The binder covers a stretch of loops near the C-terminus of a nodulation protein L family protein from Limosilactobacillus. This surface offers exposed backbone for a strand to pair with, a hydrophobic patch and flanking acidic side chains.

Target sequence: MLNKIKVDQRLLEQNQRLLQHLNTSCLNKRQVQQLLSEIFGYQLDDSNQFLLPFYSDYGRNIKLGKNVSVSCNVMMADKAGIKIGDDVEIGSGTSLLTVDGDQQGPIIIDSGVRMGGNVIVLPNVHIGDHAVISAGSIVAHDIQAKERILQGGN

Starting binder: GKERFVLPLENFPGIKKVKVEVEQKPDGRWVSKIMIPQLGISSNVYSEKRLSEKRLVELARLVLAQ

Co-folded model of the target and the binder:
């Protein structure tokens, strides 16, 4: 076993229960924010907005800045670490995968990044500040700051 | 130029193959466009190296799982 990520099994099981509650209940904005804070293991800044459903593999390895907007059906497979800066927008159906087959490693999304829907970010990817990633893209390498990946369907 | 080919998608109901277009950009990085005509969708993969056919099939399955 070349790369073994250690996770706290109690926290992994807690995350599954919290996500079930989050995604199947009628919750107001405050309740959603409280449950997400419990999932992440810290007080989620009030400026961040999450549409549901939301999914994560662990929850405790996600670090968020401020003014982050996460649309519905986003999956954060965060066992190897996800860091998201300020003013990031993440479109619906997007997956951030820090583990994919025998590849693993952190994902870093710098401030001001805008992602469209149904994007897949693979392990060990750093997306530089203010980059734009068009809907439907699969990102398997680093994206430079202010780089624009436009035309995801072509 | 662009290289085009078709890959079989084994053990997936309703979709037996995907179309792929592969292009190396001037900066040396690669774009692989995975097309699933039955659903009218395509996804561009941006990678440092040319992807193997096995990897492209794996990514097509990820797209289908979304």
């Amino acid at each position: 076993m070349l790369n073994k990520i250690k996770v706290d099994q109690r926290l992994l099981e807690q995350n599954q229960r919290l996500l079930q509650h989050l995604n199947t209940s009628c919750l107001n904005k405050r309740q959603v924010q409280q449950l997400l804070s419990e999932i992440f293991g810290y007080q989620l800044d009030d400026s961040n907005q999450f549409l549901l459903p939301f999914y994560s593999d662990y929850g405790r390895n996600i670090k968020l800045g401020k003014n982050v907007s996460v649309s519905c059906n986003v999956m954060m497979a965060d066992k190897a670490g996800i860091k998201i800066g300020d003013d990031v927008e993440i479109g619906s159906g997007t997956s951030l995968l820090t583990v994919d087959g025998d590849q693993q490693g952190p994902i870093i999304i710098d401030s001001g990044v805008r992602m469209g829907g149904n994007v897949i970010v693979l392990p060990n990817v750093h997306i530089g500040d203010h980059a734009v990633i068009s809907a439907g893209s699969i990102v398997a390498h680093d994206i430079q700051a202010k780089e624009r990946i436009l035309q995801g369907g072509n | 130029g662009k290289e085009r080919f078709v890959l079989p998608l084994e053990n997936f109901p309703g979709i037996k193959k995907v179309k792929v277009e592969v292009e190396q950009k001037p900066d040396g990085r690669w774009v692989s466009k995975i097309m699933i005509p039955q659903l009218g969708i395509s996804s561009n993969v941006y990678s440092e190296k040319r992807l193997s056919e096995k990897r492209l099939v794996e990514l097509a399955r990820l797209v289908l799982a979304q």

Nothing here is measured in a lab: every structure and every effect comes from a computational model.

At the start, the binder's fourth strand pairs with the backbone of target Ile138, Ala140 and His141. Its helix lies over target Leu97, Ile120 and Ile138, while binder Arg29 and Arg55 form salt bridges with target Glu147 and Asp100, respectively. Each design makes swaps in the running best binder, and they carry forward only where stated.

## Design 1

What does Val45Ser/Tyr46Val do to the fourth strand, where Val45 rests on target Ile138 and Tyr46 on target Ser137, His141 and Ile149?

It is predicted to be strongly deleterious. Ser45 still touches Ile138, but Val46 loses the ring's packing and most of the backbone pairing, suggesting that the ring helps seat the strand.

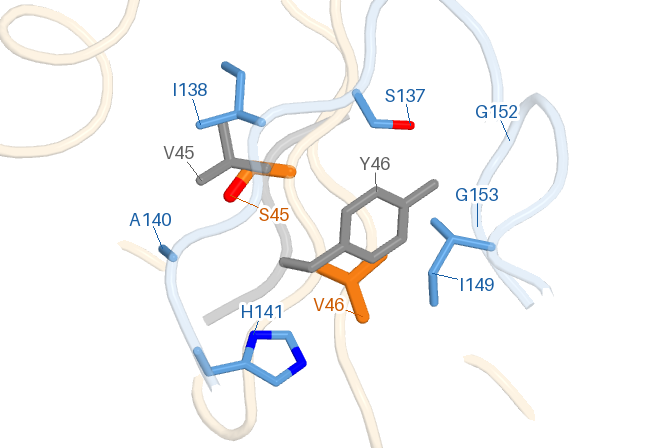
Tyr46Val/Val45Ser near target Ile138, His141 and Ile149, with old side chains gray, new ones orange and target residues blue. Dashes in these pictures mark polar contacts in a single prediction; only those that persist from model to model count as bonds in the text.

## Design 2

Binder Lys25, on the second strand, has no lasting target contact, and Ser42, on the fourth, grazes target Gly136. How does Lys25Gln/Ser42Glu fare?

By the model, it is more likely to bind, and it becomes the running best. Glu42 makes a backbone hydrogen bond to target Gln151, and the helix gains packing on target Ile120 and Ile138. Either gain may help, though the swaps are not tested separately.

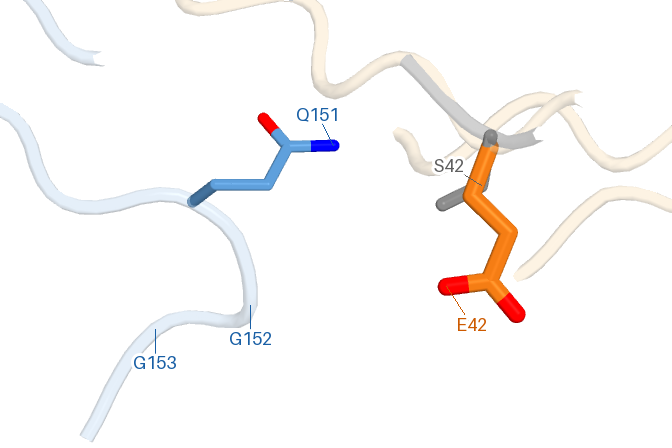
Ser42Glu beside target Gln151, Gly152 and Gly153.

## Design 3

What about Leu9Ile/Ile41Leu/Glu48Ala/Leu62Lys? The first two positions lack steady contacts, loop residue Glu48 brushes target His141, and helix residue Leu62 lies against target Leu97 and Ile120.

The set is predicted to be beneficial, and all four swaps carry forward. Lys62 keeps the packing and adds a salt bridge to target Asp100. A hydrocarbon stem with a charged tip plausibly suits this edge of the patch, although the other swaps may contribute.

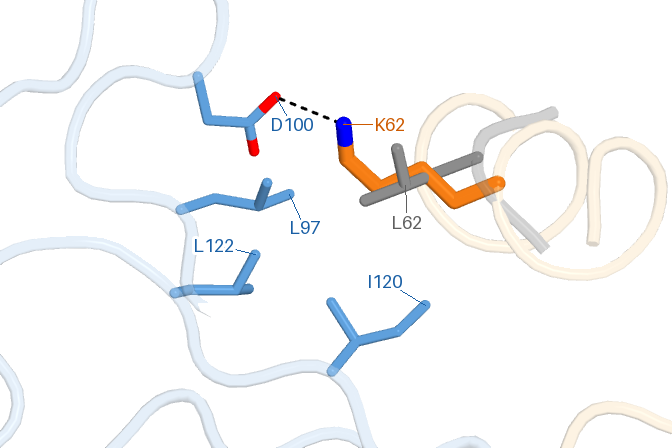
Leu62Lys among target Leu97, Asp100 and Ile120.

## Design 4

How does Ser43Asn/Tyr46Asn/Ala48Tyr/Lys62Asn fare? Ser43 hydrogen-bonds to target Gly136, Tyr46 and Ala48 meet target His141, and Lys62 pairs with target Asp100.

A much weaker binder is expected. The model cannot place it reliably, perhaps because the aromatic ring and a salt bridge disappear together.

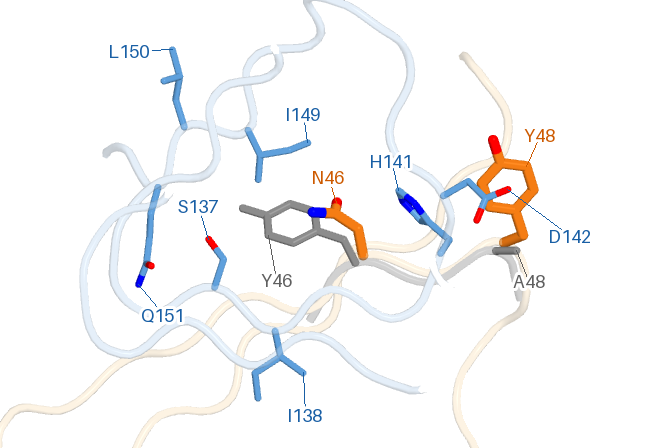
Tyr46Asn/Ala48Tyr laid onto the earlier pose, near target His141 and Ile149.

## Design 5

What follows from Lys2His/Asn44Asp/Tyr46Lys/Gln66Ile? Lys2 has no steady contact, Asn44 and Tyr46 pair with target Ile138, and helix residue Gln66 touches target Asn118 and Ile120.

Binding becomes far less likely, by the model, and no dependable pose emerges. New charges on the pairing strand and the missing ring are possible causes.

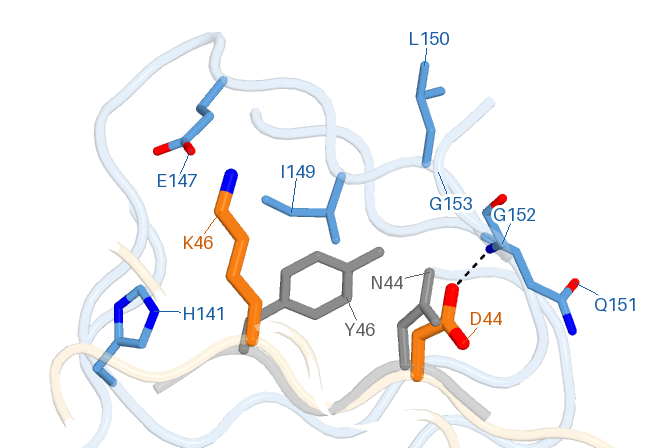
Tyr46Lys/Asn44Asp near target His141, Ile149 and Gln151.

## Design 6

Binder Glu42 bonds to target Gln151, Tyr46 and Ala48 meet target His141, and helix residue Leu59 covers target Ile138. What does Glu42Ser/Tyr46His/Ala48Glu/Leu59Ile do?

It is predicted to be deleterious. His46 preserves the backbone pairing but loses target Ser137, while Ile59 adds contact with target Leu122. The smaller ring may fill the site less well.

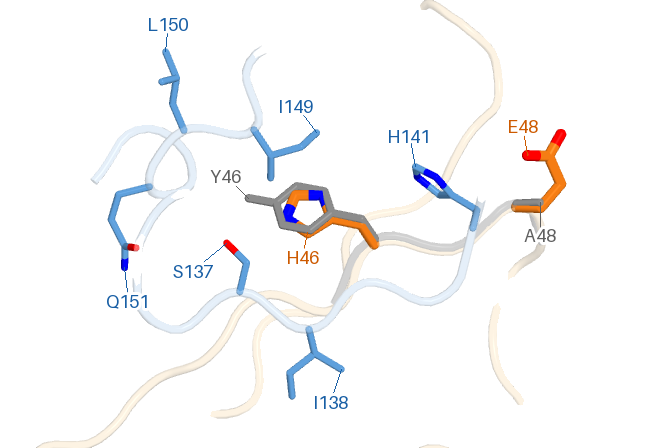
Tyr46His/Ala48Glu near target Ser137, His141 and Ile149.

## Design 7

What happens with Ser43Thr/Tyr46Gln, where the serine bonds to target Gly136 and the tyrosine lies against target Ser137, His141 and Ile149?

This design is expected to bind much more weakly, and its placement is uncertain. Flexible, polar glutamine probably cannot stand in for a flat ring, though Thr43 may share the blame.

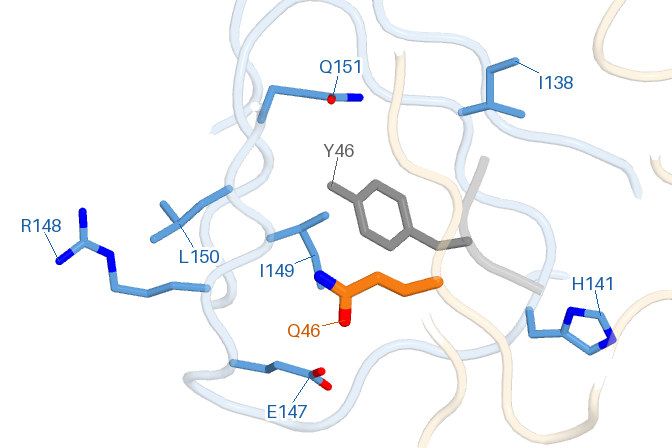
Tyr46Gln near target Ile138, His141 and Ile149.

## Design 8

Binder Glu21, on the second strand, has no regular partner, while Glu42 bonds to target Gln151. Does Glu21Arg/Glu42Asp matter?

The pair is predicted to be neutral, so the running best stays. Asp42 keeps the bond, and binder Arg21, Arg4 and Lys33 gain hydrogen bonds to the target's tail, Gly152 to Asn154. Bonds to a presumably mobile chain end may be worth little.

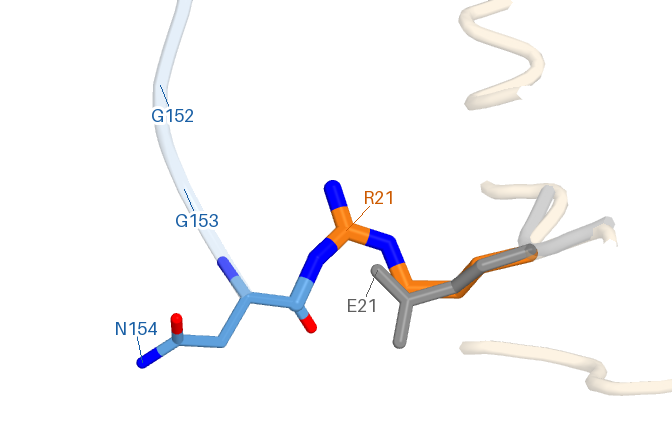
Glu21Arg beside target Gly152, Gly153 and Asn154.

## Design 9

How does Lys33His/Ser47Glu/Lys62Met/Gln66His fare? Lys33 lacks a steady contact, Ser47 skims target Ala140 and His141, Lys62 bridges to target Asp100, and Gln66 bonds to target Asn118.

The model makes it far less likely to bind and finds no trustworthy pose. Losing the salt bridge, or putting a charge at the end of the pairing strand, could be responsible.

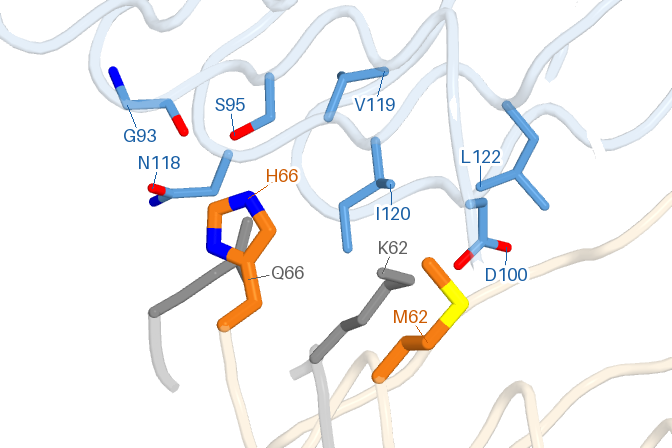
Gln66His/Lys62Met near target Asp100, Asn118 and Ile120.

## Design 10

Binder Arg29, on the third strand, leans on target His141 and pairs with target Glu147, while Ser47 grazes the same histidine. What does Arg29Ile/Ser47Arg do?

A strongly deleterious effect is predicted, with no reliable pose. Isoleucine cannot form the salt bridge, and arginine may crowd position 47.

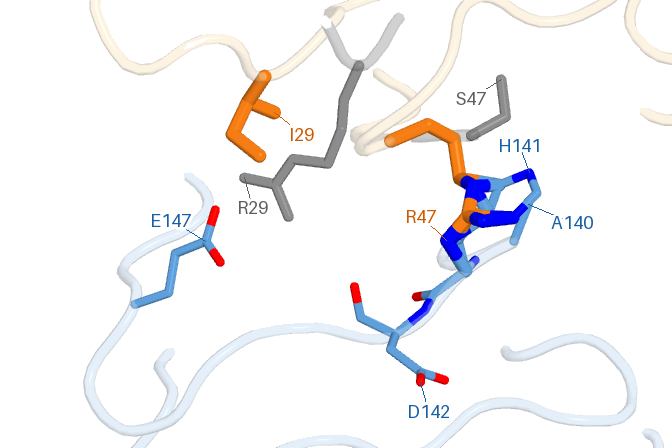
Ser47Arg/Arg29Ile near target His141 and Glu147.

## Design 11

What comes of Glu42Lys/Lys62Arg, given that Glu42 bonds to target Gln151 and Lys62 touches target Leu97, Asp100 and Ile120?

A weaker binder is expected. Lys42 pairs with the backbone of target Asn154 and Arg62 keeps the salt bridge, but both Arg62 and binder Gln66 lose Ile120. That lost packing may be the cost, though the charge reversal could also matter.

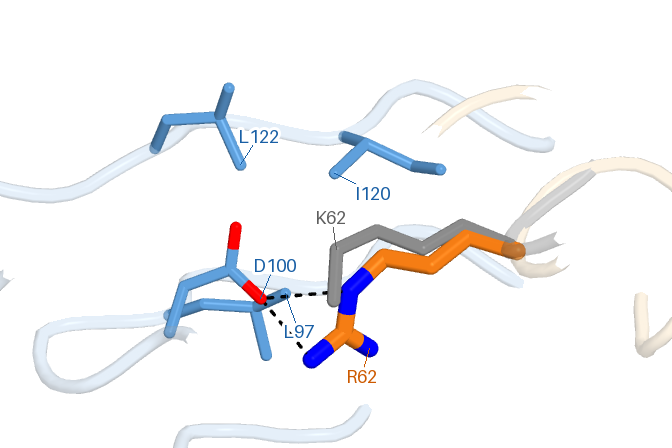
Lys62Arg among target Leu97, Asp100 and Ile120.

## Design 12

Binder Phe12 sits in a loop without steady target contact, and Glu42 bonds to target Gln151. How does Phe12Tyr/Glu42Ser fare?

It is predicted to be beneficial and becomes the running best. Ser42 bonds to target Asn154 through backbone and side chain, binder Gly40 joins in, and binder Asn44 gains bonds to target Gln151 and Gly152. Securing the tail along the strand may help, although Tyr12, still without a target contact, could act indirectly.

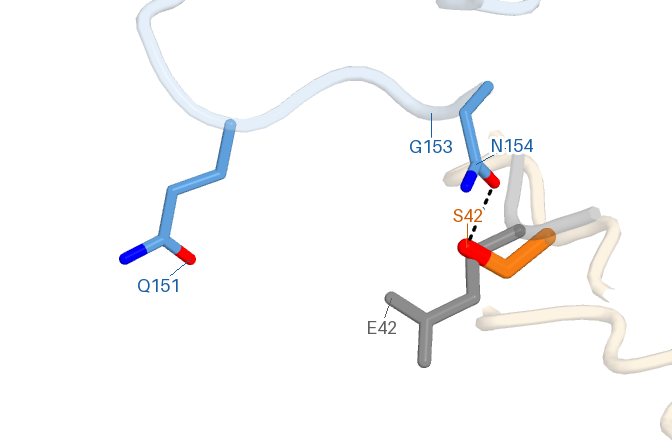
Glu42Ser beside target Gln151, Gly153 and Asn154.

## Design 13

What does Tyr46His/Ala48Leu do? Tyr46 now adds a hydrogen bond to the backbone of target Gln151 to its packing, and Ala48 brushes target His141.

By the model, binding is less likely. Leu48 settles against His141, but His46 loses target Ser137 and Gln151 and its backbone pairing with His141. Bonds to target Asn154 also go, hinting that tyrosine helps organize the tail.

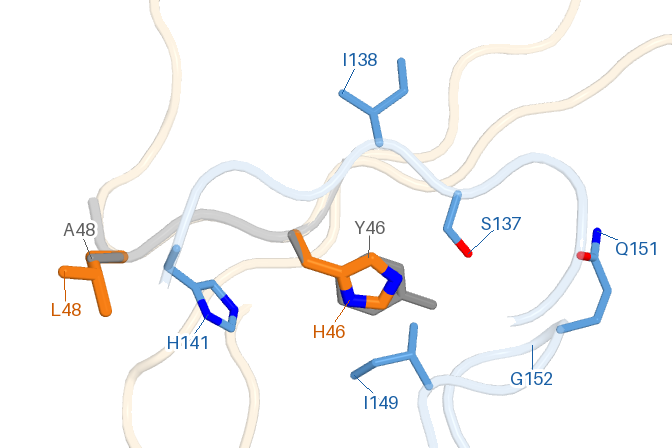
Tyr46His/Ala48Leu near target Ser137, His141 and Gln151.

## Design 14

How does Tyr46Phe/Ala48Asn fare at the same two positions beside target His141, where the tyrosine also bonds to target Gln151?

It is predicted to be deleterious. Phe46 retains the packing and backbone pairing, and Asn48 meets His141, but the tyrosine's bond to Gln151 and several bonds to target Asn154 vanish. This suggests a role for the hydroxyl, without excluding an effect of Asn48.

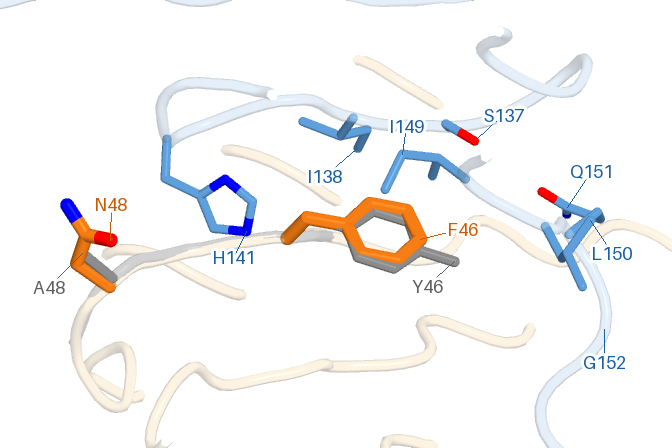
Tyr46Phe/Ala48Asn near target His141, Ile149 and Gln151.

## Design 15

Binder Arg29 bridges to target Glu147, and Asn44 bonds to target Ile138, Gln151 and Gly152. What follows from Arg29Gln/Asn44Ser?

The expected result is a much weaker binder. Gln29 hydrogen-bonds to target His141 and Glu147, while Ser44 gains target Gly136 and loses Gln151. Binder Asp27 now lies close to Glu147, so repulsion may compound the loss of the salt bridge.

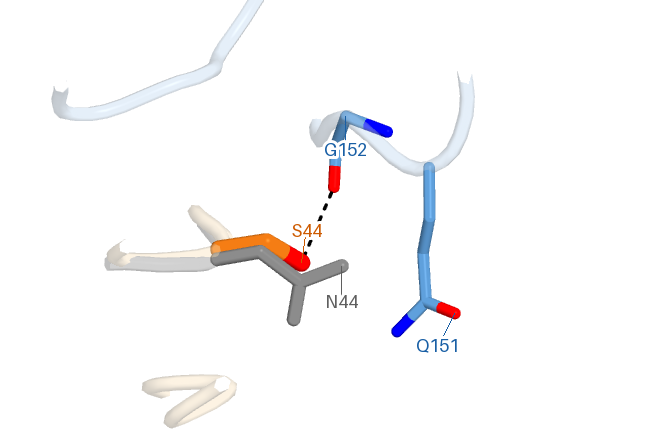
Asn44Ser beside target Gln151 and Gly152.

## Design 16

What about Ser42Glu/Lys62Leu, where Ser42 holds target Asn154 and Lys62 meets target Asp100 and Ile120?

This design is less likely to bind, by the model. Both new residues make only glancing contact, and binder Gly40 and Asn44 lose bonds to the tail. The missing salt bridge and looser tail probably both count.

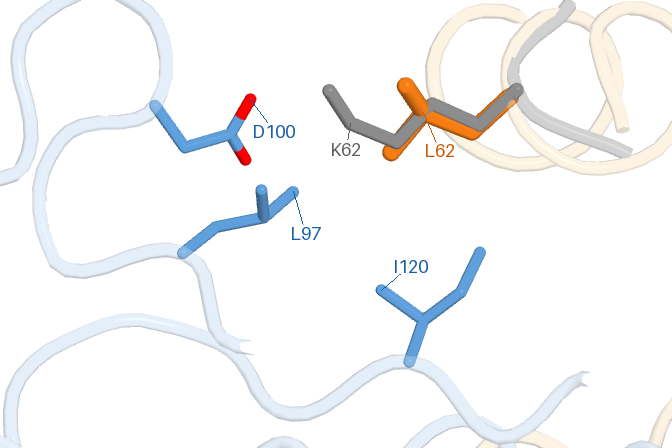
Lys62Leu among target Leu97, Asp100 and Ile120.

## Design 17

How does Gly40Leu/Val45Met/Tyr46Thr/Lys62Tyr fare? In order, the old residues touch target Asn154, Ile138, His141 and Asp100.

It is predicted to be highly deleterious, and the model settles on no clear pose. With the ring at 46 and the charge at 62 removed and bulk added to the strand, no single cause can be picked out.

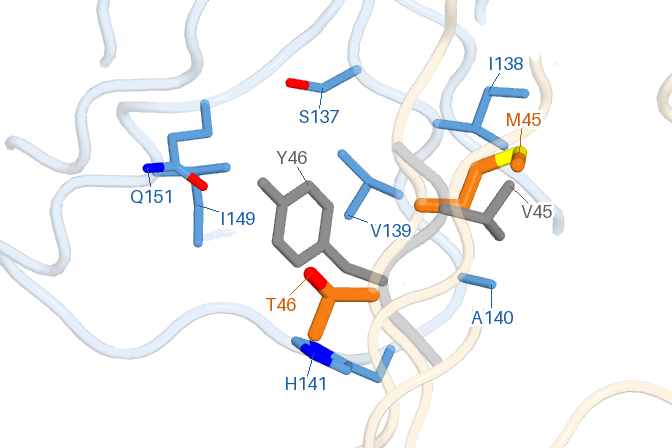
Tyr46Thr/Val45Met laid onto the earlier pose, near target Ile138, His141 and Ile149.

## Design 18

Binder Asn44 links target Ile138 with target Gln151 and Gly152, while Ala48 skims target His141. What does Asn44Ser/Ala48Tyr do?

Much weaker binding is expected. Ser44 pairs with target Gly136 and Ile138 but releases the tail, and Tyr48 lies on His141 as binder Arg29 loses that contact. Both designs with Ser44 fare badly, which points to a need for asparagine, though neither isolates it.

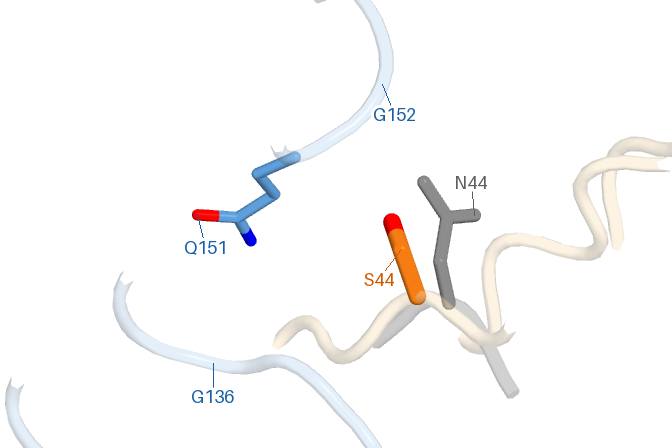
Asn44Ser near target Gly136, Gln151 and Gly152.

## Design 19

What comes of Arg29Lys/Leu41Val/Tyr46Val/Leu59Phe? Arg29 and Tyr46 both contact target His141, Leu41 grazes target Asn154, and Leu59 covers target Ile138.

By the model, it is far less likely to bind, and its position is unresolved. Valine at 46 is again a suspect, and Phe59 may crowd Ile138.

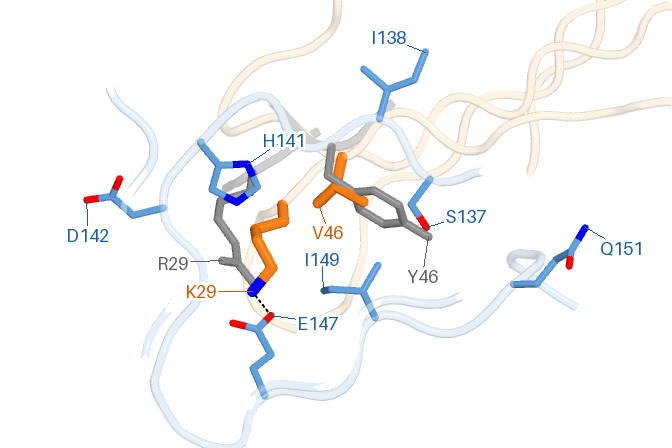
Tyr46Val/Arg29Lys near target His141, Glu147 and Ile149.

## What this target wants

Design 12 is the overall best and is expected to be a much stronger binder than the start. It carries Leu9Ile/Phe12Tyr/Lys25Gln/Ile41Leu/Glu48Ala/Leu62Lys, with position 42 back at its original serine.

Final binder: GKERFVLPIENYPGIKKVKVEVEQQPDGRWVSKIMIPQLGLSSNVYSAKRLSEKRLVELARKVLAQ

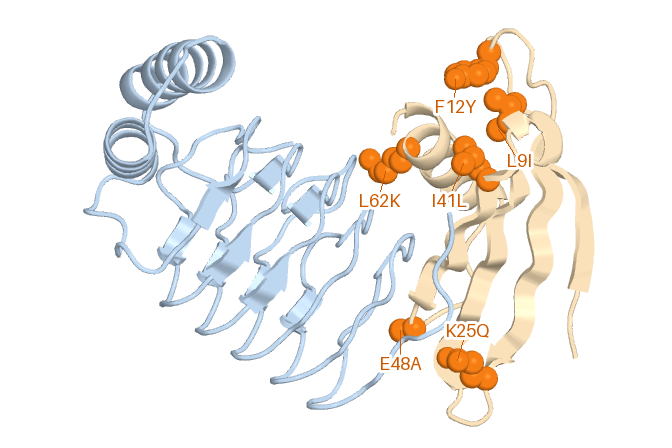
The final complex, with the target pale blue, the binder pale orange and side chains that differ from the start as orange spheres.

Because swaps always come in groups, preferences at single positions are inferences. The predictions favor a binder strand that pairs with target Ile138, Ala140 and His141 and carries tyrosine at 46, offering a ring for packing and a hydroxyl for target Gln151. Binder Asn44 and Ser42 supply compact polar side chains that hold the target's tail, while hydrophobic Val45 and Leu59 cover target Ile138.

On the flanks, the predictions favor long, positive side chains that both pack and pair: binder Arg29 with target His141 and Glu147, and binder Lys62 with target Ile120 and Asp100. They disfavor designs that replace Tyr46, even with another ring, replace Asn44, remove either positive charge, or put a large charged residue at 47. Extra hydrogen bonds to the tail do not by themselves ensure a predicted gain.